On this site a binder has to cope with two kinds of surface at once. Helices present arginines, whose positive charge calls for an acidic partner, while the neighbouring loops are rich in glycine and other small residues, leaving little side chain to grip and much exposed backbone to satisfy. The target is the archaeal methylated-DNA--[protein]-cysteine S-methyltransferase, possibly a single domain of it, and it belongs to a family of DNA repair proteins. The binder is a nanobody. All structures and outcomes here were computed, not measured: they are what a structure prediction model expects, and real binding may differ.

Target sequence: MDNLSSYTQKVLSCTRLVPVGYVTTYGAISKVVGGIARSVGRVEASNPFPLLIPCHRVVCSDLSIGGYGYGEHVKMDLLQREDRNYEESTNIKVKDRELTLFPAELVKQKQG

Starting nanobody sequence: QVQLQESGGGLVQAGGSLRLSCAASGHTSSIDAMGWFRQAPGKEREFVGAINWKEGRTSYADSVKDRFTISRDNAKNTVYLEMNNLKPEDTAVYYCAAIVDYSYDYSDEREYDYWGQGTQVTVSS

Predicted starting complex, target first:
């Protein structure tokens, strides 16, 4: 991460916190690290450490799947394998803010 | 370039209903989502609701969730905001907005690329 911008490091460090069985949204990350959802989306699309930093667990605000470097079908497959049958959204604390998490099973299939 | 034109605003009594329209023109094939925002005098502009252009999925602010409905007419490139059980608190200028290319967060006005000029809705007691 030493060759990455400060903003990129903040986004990816936040993304690392999303546990198996959950997802978060680009907008939720932006509320923690700053910027807007579009800026977070660009960082996730260029993630140099796929699977180590789980950008596949970051989805759109309406819980639609979003893009993924290896294709949306791979992203959906990963989330399906990670499903742990959680039923409720939750929050995790990140410094003085909270990151909202949603059960992975709520993520919608590709829309079009 | 996308151009947006709102219509349907006006004066309505509390408890009444009103339908706003937003017609999109220009490069409408690039639109990914349409949203409605409102701004009352002296207040910050706030999210009302949005619709995904392709799939038709909607989302709403909690304050309007059971009273307002967003729909789309694909043939006319038009979205509607149907407002029911209107309250004086709903008095505002209502804006239509569009996200082009890719929508990450419908509720953040900074995500929206194009905006209409707004239409006034006044709800009297």
């Amino acid at each position: 991460m030493d060759n990455l911008s400060s903003y990129t490091q903040k986004v990816l460090s936040c993304t690392r916190l999303v546990p198996v069985g959950y997802v978060t949204t680009y907008g939720a990350i932006s509320k923690v690290v700053g910027g807007i959802a579009r800026s977070v989306g660009r960082v996730e699309a260029s993630n140099p450490f796929p699977l180590l930093i789980p950008c596949h667990r970051v989805v759109c605000s309406d819980l639609s799947i979003g893009g993924y470097g290896y294709g949306e079908h791979v992203k959906m497959d990963l989330l399906q394998r990670e499903d742990r049958n959680y039923e409720e959204s939750t929050n995790i604390k990140v410094k003085d803010r909270e990151l909202t998490l949603f059960p992975a099973e709520l993520v919608k299939q590709k829309q079009g | 370039q996308v151009q947006l034109q709102e219509s349907g605003g006006g004066l309505v009594q509390a408890g009444g209903s009103l339908r706003l329209s937003c017609a999109a023109s220009g490069h409408t094939s690039s639109i990914d989502a349409m949203g409605w925002f409102r701004q009352a005098p002296g207040k910050e502009r706030e999210f009302v609701g949005a619709i995904n252009w392709k799939e038709g999925r909607t989302s709403y602010a909690d304050s309007v969730k059971d009273r307002f409905t967003i729909s789309r007419d694909n043939a006319k490139n038009t979205v509607y905001l149907e407002m029911n059980n209107l309250k004086p608190e709903d008095t505002a200028v209502y804006y239509c907005a569009a996200i082009v290319d890719y929508s990450y967060d419908y509720s953040d006005e900074r995500e929206y690329d194009y905006w209409g000029q707004g239409t006034q809705v006044t709800v009297s007691s």

Residues are numbered sequentially along each chain, not by an antibody scheme. In the starting design, most of the modelled contacts came from CDR3, the long third loop, with a smaller contribution from CDR2. This design was the first reference, and each mutant was compared with the best design so far.

R110P, in CDR3, was predicted to destabilize the complex. In the reference, the binder's R110 hydrogen-bonded through its side chain to the backbone of the target's G35 and lay against the target's I36. The model could not place P110 reliably. Proline has no polar group in its side chain to replace that hydrogen bond, which probably contributed. The reference was unchanged.

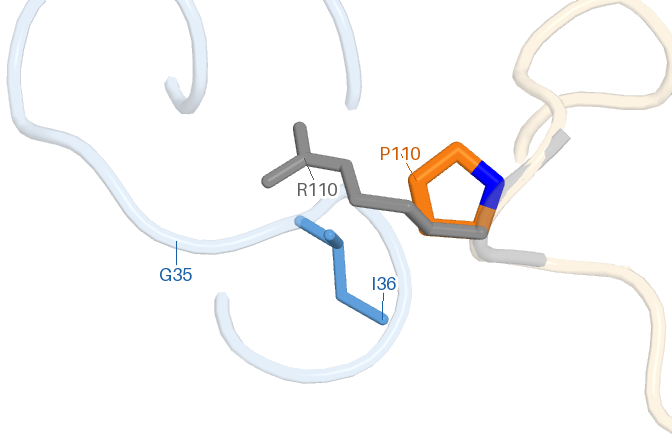
R110P in the binder, old side chain gray and new one orange, with the target's G35 and I36 in blue. In every panel, a dashed line is a polar contact in that particular model; the discussion ignores those that don't recur across predictions.

R110W, at the same position, also ranked lower than the reference. Tryptophan is large enough to cover I36, but its position was again uncertain, so neither the old packing nor the bond to G35 could be confirmed. It lacks arginine's positive charge, as proline does, and that shared loss may matter here. The starting design remained the reference.

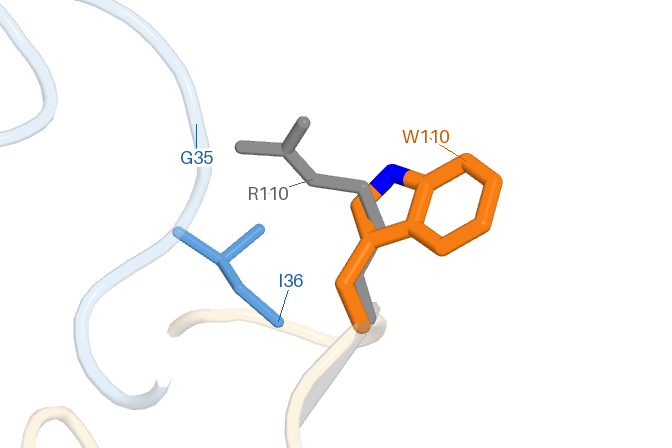
R110W laid onto the reference pose, with the target's G35 and I36.

E111D, the neighbouring position in CDR3, gave a mutant with lower predicted affinity. The binder's E111 had packed on the target's I36 and A37, while its side chain hydrogen-bonded to the backbone of A37 and R38 and its own backbone bonded to R38. Aspartate keeps the negative charge but is shorter, so it may not have reached as far; its modelled position was too uncertain to tell. The edit was not kept.

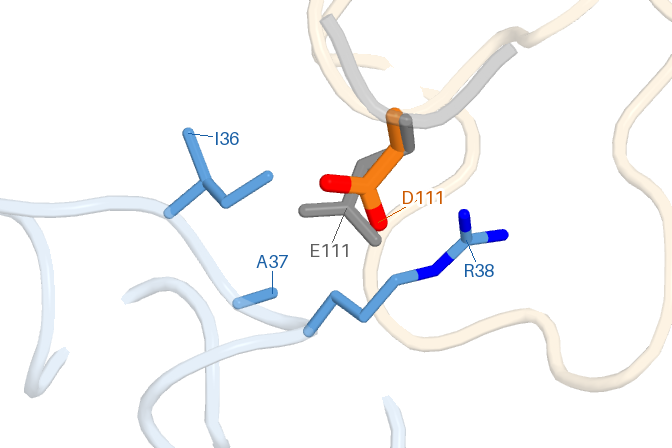
E111D in the binder, beside the target's I36, A37 and R38.

E55Y+R110E changed one residue in CDR2 and one in CDR3, and the double mutant was predicted to destabilize the complex. E55 had rested against the target's Q111, and R110 had made the contacts with G35 and I36 described above. Neither new side chain was placed with confidence. R110E reverses a charge, which may have hurt, but the two edits were made together and the loss cannot be assigned to either. The reference stood.

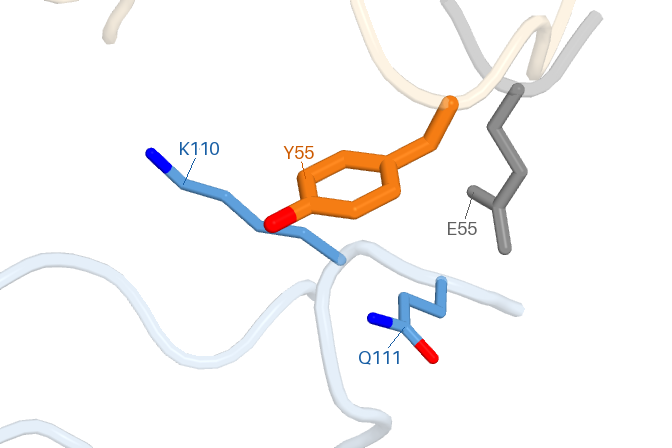
E55Y, from the mutant E55Y+R110E, near the target's K110 and Q111.

K54T+R57Q, both in CDR2, ranked lower than the reference. K54 had no lasting contact with the target, and R57 only grazed the target's D62. Both edits remove a positive charge, and losing one near an acidic residue is a plausible cost. The new side chains were not reliably placed, however, and the separate effects are unknown. Neither edit was carried forward.

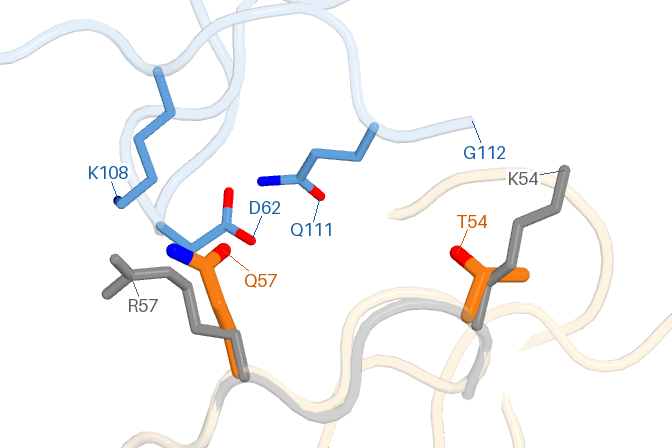
K54T+R57Q laid onto the reference pose, with the target's D62, K108, Q111 and G112.

Y104F, in CDR3, lowered the predicted affinity even though it removes only a hydroxyl group. Y104 had packed on the target's Y26, A37, R38 and G41, and its backbone had hydrogen-bonded to S61. No contact in the reference was assigned to the hydroxyl, and the pose of F104 was unreliable, so the contacts do not explain the loss. Tyrosine was retained.

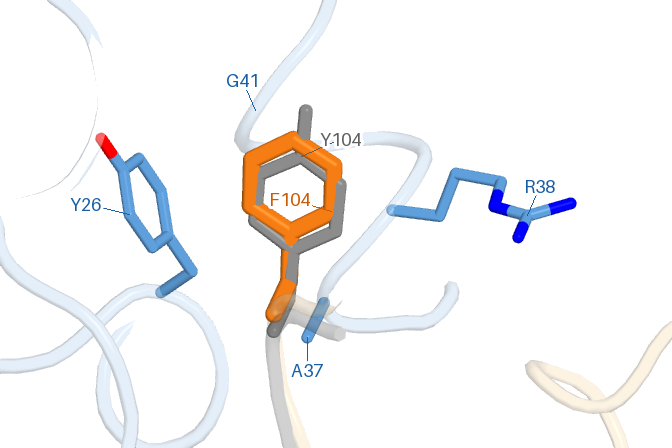
Y104F in the binder, facing the target's Y26, A37, R38 and G41.

I99W+Y102T, two edits in CDR3, was predicted to destabilize the complex. I99 had merely brushed the target's R38. Y102 had done more, packing on C60 and hydrogen-bonding through its side chain to the backbone of G67. Threonine is smaller and not aromatic, so it probably covers less of C60, but neither replacement had a dependable position and the edits were not separated. The starting design was still the reference.

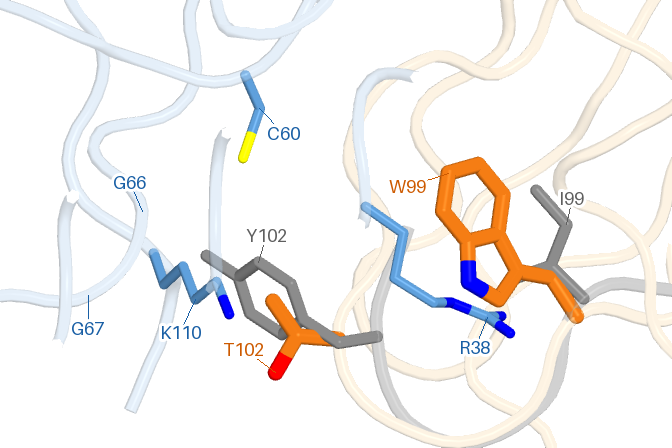
I99W+Y102T in the binder, with the target's R38, C60, G66, G67 and K110.

S103P, in CDR3, was predicted to stabilize the complex. The contacts give little reason: serine and proline alike made only a glancing contact with the target's C60. Proline restricts the backbone, so a loop held more firmly in shape is one possible cause. S103P was carried forward, making this mutant the new reference.

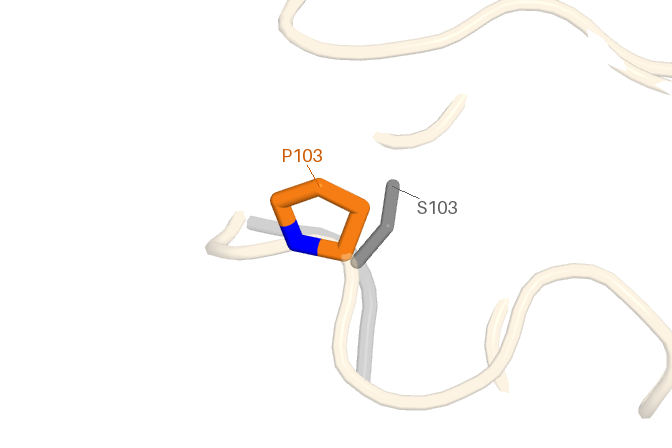
S103P in the binder, with no target residue close enough to be drawn.

S107Y, also in CDR3, was added to that design, and the mutant ranked higher than the reference. S107 had made no lasting contact with the target, whereas Y107 packed on the target's S61. The larger aromatic side chain probably helped by covering surface that serine left open. The reference now carried S103P+S107Y.

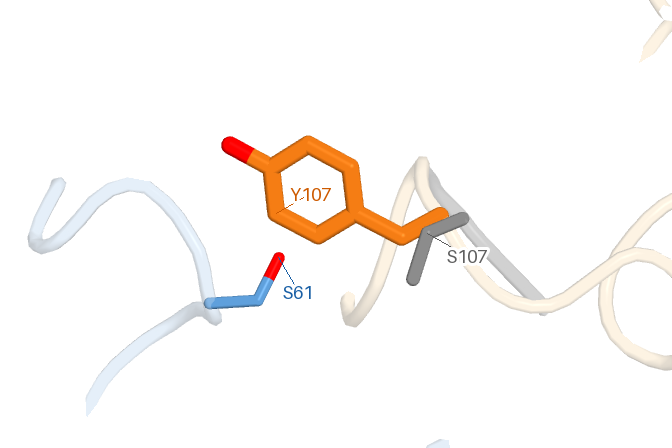
S107Y in the binder, beside the target's S61.

Y112G, near the end of CDR3, was predicted to destabilize the complex strongly. Y112 had no lasting contact with the target, so no lost contact accounts for the result, and the model did not place G112 with confidence. Glycine removes a bulky aromatic side chain and makes the backbone more flexible; Y112 may therefore have supported the loop from within the binder. The edit was dropped.

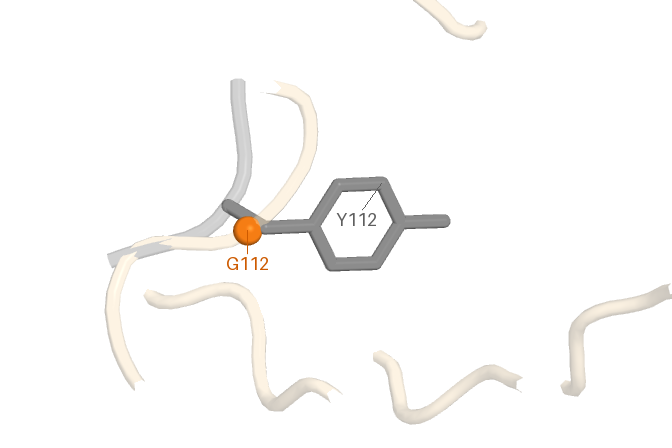
Y112G laid onto the reference pose, with no target residue close enough to be drawn.

E111K returned to the glutamate that contacts I36, A37 and R38, and its predicted affinity was far lower than the reference's. Lysine replaces a negative charge with a positive one close to the target's R38, so repulsion is a likely contributor. The pose of K111 was unreliable, and the fate of the old hydrogen bonds is therefore unclear. Glutamate stayed.

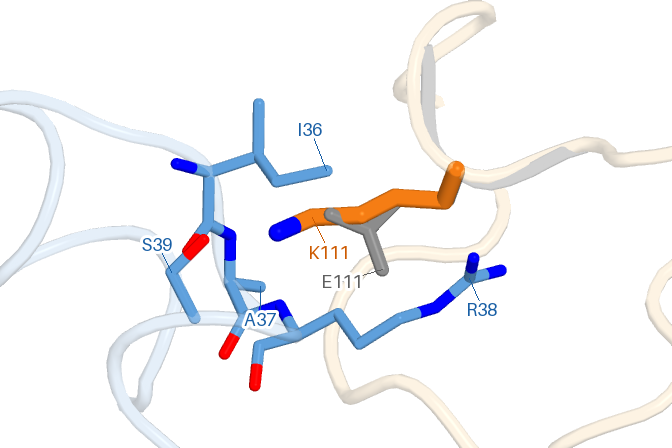
E111K laid onto the reference pose, with the target's I36, A37, R38 and S39.

I99Y+Y102W, in CDR3, ranked far below the reference. Y99 grazed the target's R38 much as I99 had. At the other position, Y102 had packed on both C60 and G66, while W102 kept only G66. The lost contact with C60 may be part of the cause, though the edits came as a pair and neither can be blamed alone. The reference kept I99 and Y102.

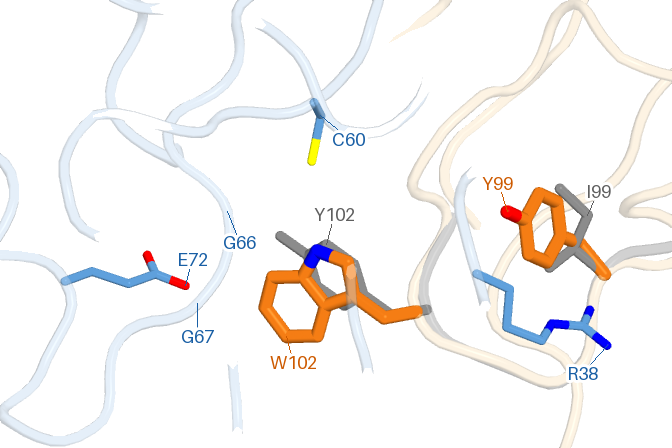
I99Y+Y102W in the binder, with the target's R38, C60, G66, G67 and E72.

D113E, at the far end of CDR3, was predicted to destabilize the complex strongly. D113 had formed a salt bridge with the target's R38. Glutamate carries the same charge on a longer side chain, so charge alone was evidently not enough in the model, and the extra length may have fitted poorly. E113 had no dependable pose, leaving the state of the salt bridge unknown. Aspartate was kept.

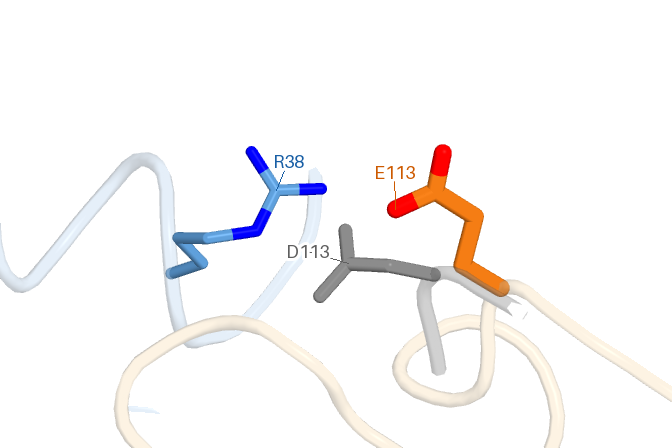
D113E in the binder, beside the target's R38.

D32N, in CDR1, gave a mutant with higher predicted affinity. Neither D32 nor N32 made a lasting contact with the target. The edit removes a negative charge while barely changing size, but the contacts do not show why that should help. The new reference was S103P+S107Y+D32N.

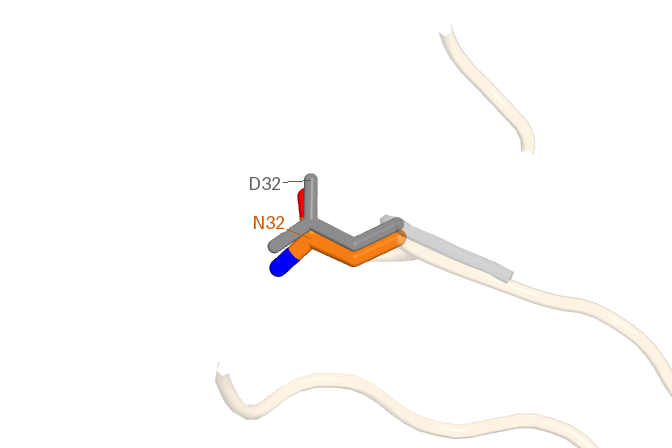
D32N in the binder, with no target residue close enough to be drawn.

N52Y, in CDR2, ranked about level with the reference. N52 had made no lasting contact, yet Y52 packed on the target's D62 and hydrogen-bonded to D62 and S64. Elsewhere, the binder's Y106 gained a hydrogen bond to D62 but lost the one from its backbone to S61, and the binder's R57 no longer sat close to the like-charged K108 of the target. Gains and losses may have roughly cancelled. With no predicted advantage, the edit was not adopted.

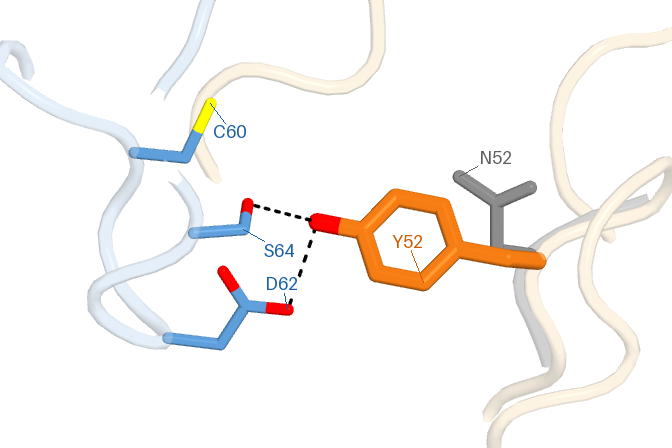
N52Y in the binder, with the target's C60, D62 and S64.

Y102S, in CDR3, was predicted to destabilize the complex, this time with no other edit present. Y102 had packed on the target's C60 and G66; S102 made no lasting contact with the target at all. Serine is small and lacks an aromatic ring, so the lost packing is a reasonable explanation. Tyrosine remained in the reference.

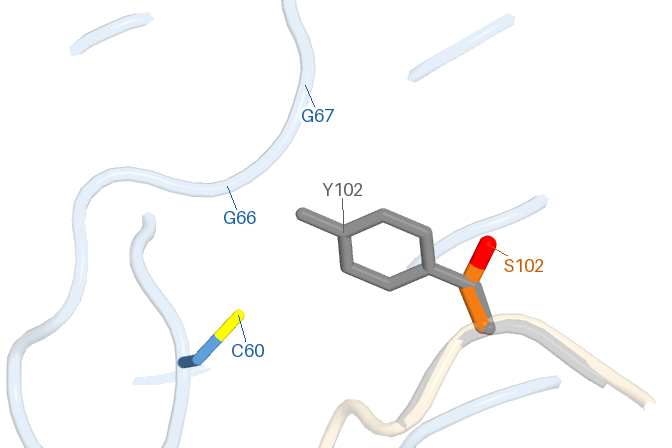
Y102S in the binder, with the target's C60, G66 and G67.

A33I+N52Y joined an edit in CDR1 to the CDR2 edit already seen alone, and the pair ranked higher than the reference. Y52 hydrogen-bonded to the target's D62, and Y106 again gained a bond to D62 while its backbone lost the one to S61. I33, like A33, made no lasting contact. Since N52Y alone had been level, adding A33I seems to have mattered, but the contacts do not show how, and A33I was not modelled by itself. Both edits were carried forward with D32N, S103P and S107Y.

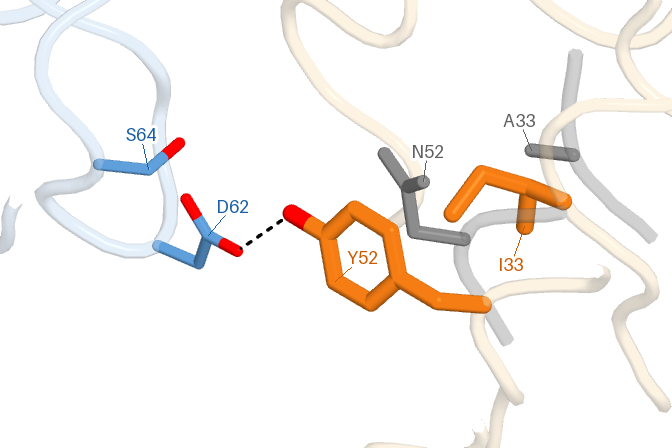
A33I+N52Y in the binder, with the target's D62 and S64.

E111Q, in CDR3, had far lower predicted affinity than the reference. Glutamine is nearly the same size as glutamate but has no charge. Q111 still hydrogen-bonded to the backbone of the target's R38, and its own backbone still bonded to R38. Missing were the bond to the backbone of A37 and the packing on I36, A37 and R38. Loss of the negative charge beside R38 probably contributed. The reference was unchanged.

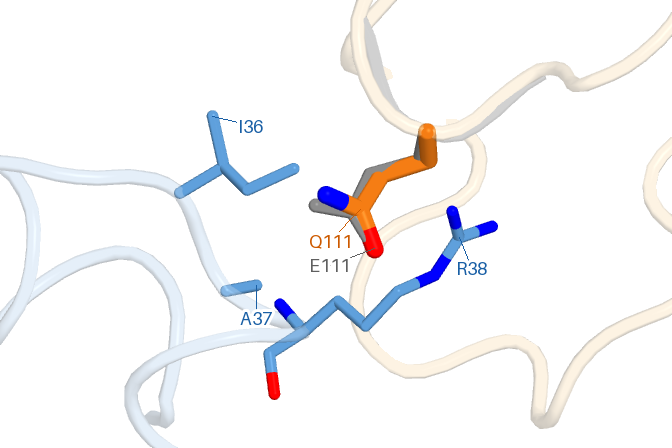
E111Q in the binder, beside the target's I36, A37 and R38.

P103L, at the CDR3 position already changed from serine, was predicted to destabilize the complex. Leucine touched C60 as lightly as proline had. The difference appeared at the binder's D101, which lost its packing on the target's R38 and its salt bridges with R38 and R42. Leucine restrains the backbone less than proline, so the loop may have shifted. Proline was kept.

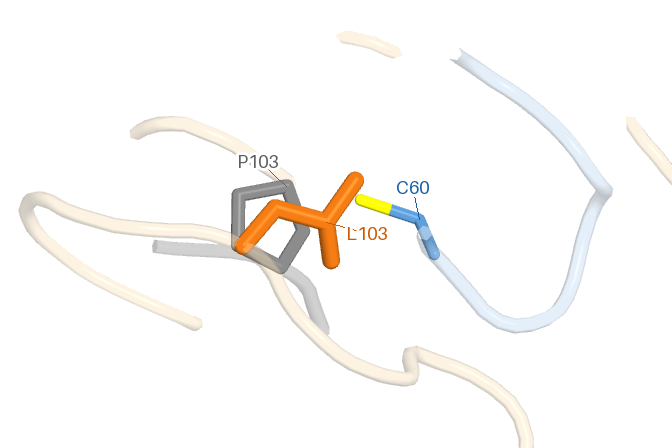
P103L in the binder, near the target's C60.

The best design was therefore the reference carrying D32N+A33I+N52Y+S103P+S107Y. It ranked far higher than the starting design, and the model was moderately confident in its interface.

Final nanobody sequence: QVQLQESGGGLVQAGGSLRLSCAASGHTSSINIMGWFRQAPGKEREFVGAIYWKEGRTSYADSVKDRFTISRDNAKNTVYLEMNNLKPEDTAVYYCAAIVDYPYDYYDEREYDYWGQGTQVTVSS

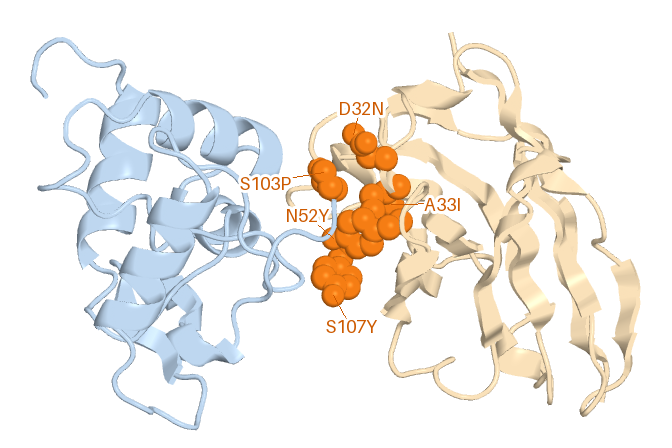
The whole final complex, with the target pale blue, the binder pale orange and the side chains that differ from the start shown as orange spheres.

For this target, the predictions favor a binder that meets the arginines with acids in CDR3. D101 pairs with R38 and R42 in the final model, and D113 pairs with R38. Position 111 is the most thoroughly tested: aspartate, lysine and glutamine all ranked lower, which favors glutamate's combination of charge and length. At 113 the shorter aspartate is favored over glutamate, so acids are not interchangeable.

Tyrosines suit the loop surface. Y102 packs on C60 and G66, and serine there ranked lower on its own; threonine and tryptophan also did so, though only alongside other edits. Y104 is favored over phenylalanine for reasons the contacts leave open. Y107 covers S61, and Y52 and Y106 both reach D62, although Y52 brought a predicted gain only together with I33. R57 forms a salt bridge with D62 in the final model, which fits keeping a positive charge there, but its edit was tested only with K54T.

Arginine is favored at 110 over proline and tryptophan, and glutamate also fared worse there in a double mutant. Its exact role is less certain, because the final model shows it packing on I36 without the earlier bond to G35. Positions that hardly touch the target deserve care too: proline is favored at 103, asparagine over aspartate at 32, and tyrosine over glycine at 112. The edits to avoid, on these predictions, are those that neutralize or reverse the acid at 111, shrink the tyrosine at 102, or loosen CDR3.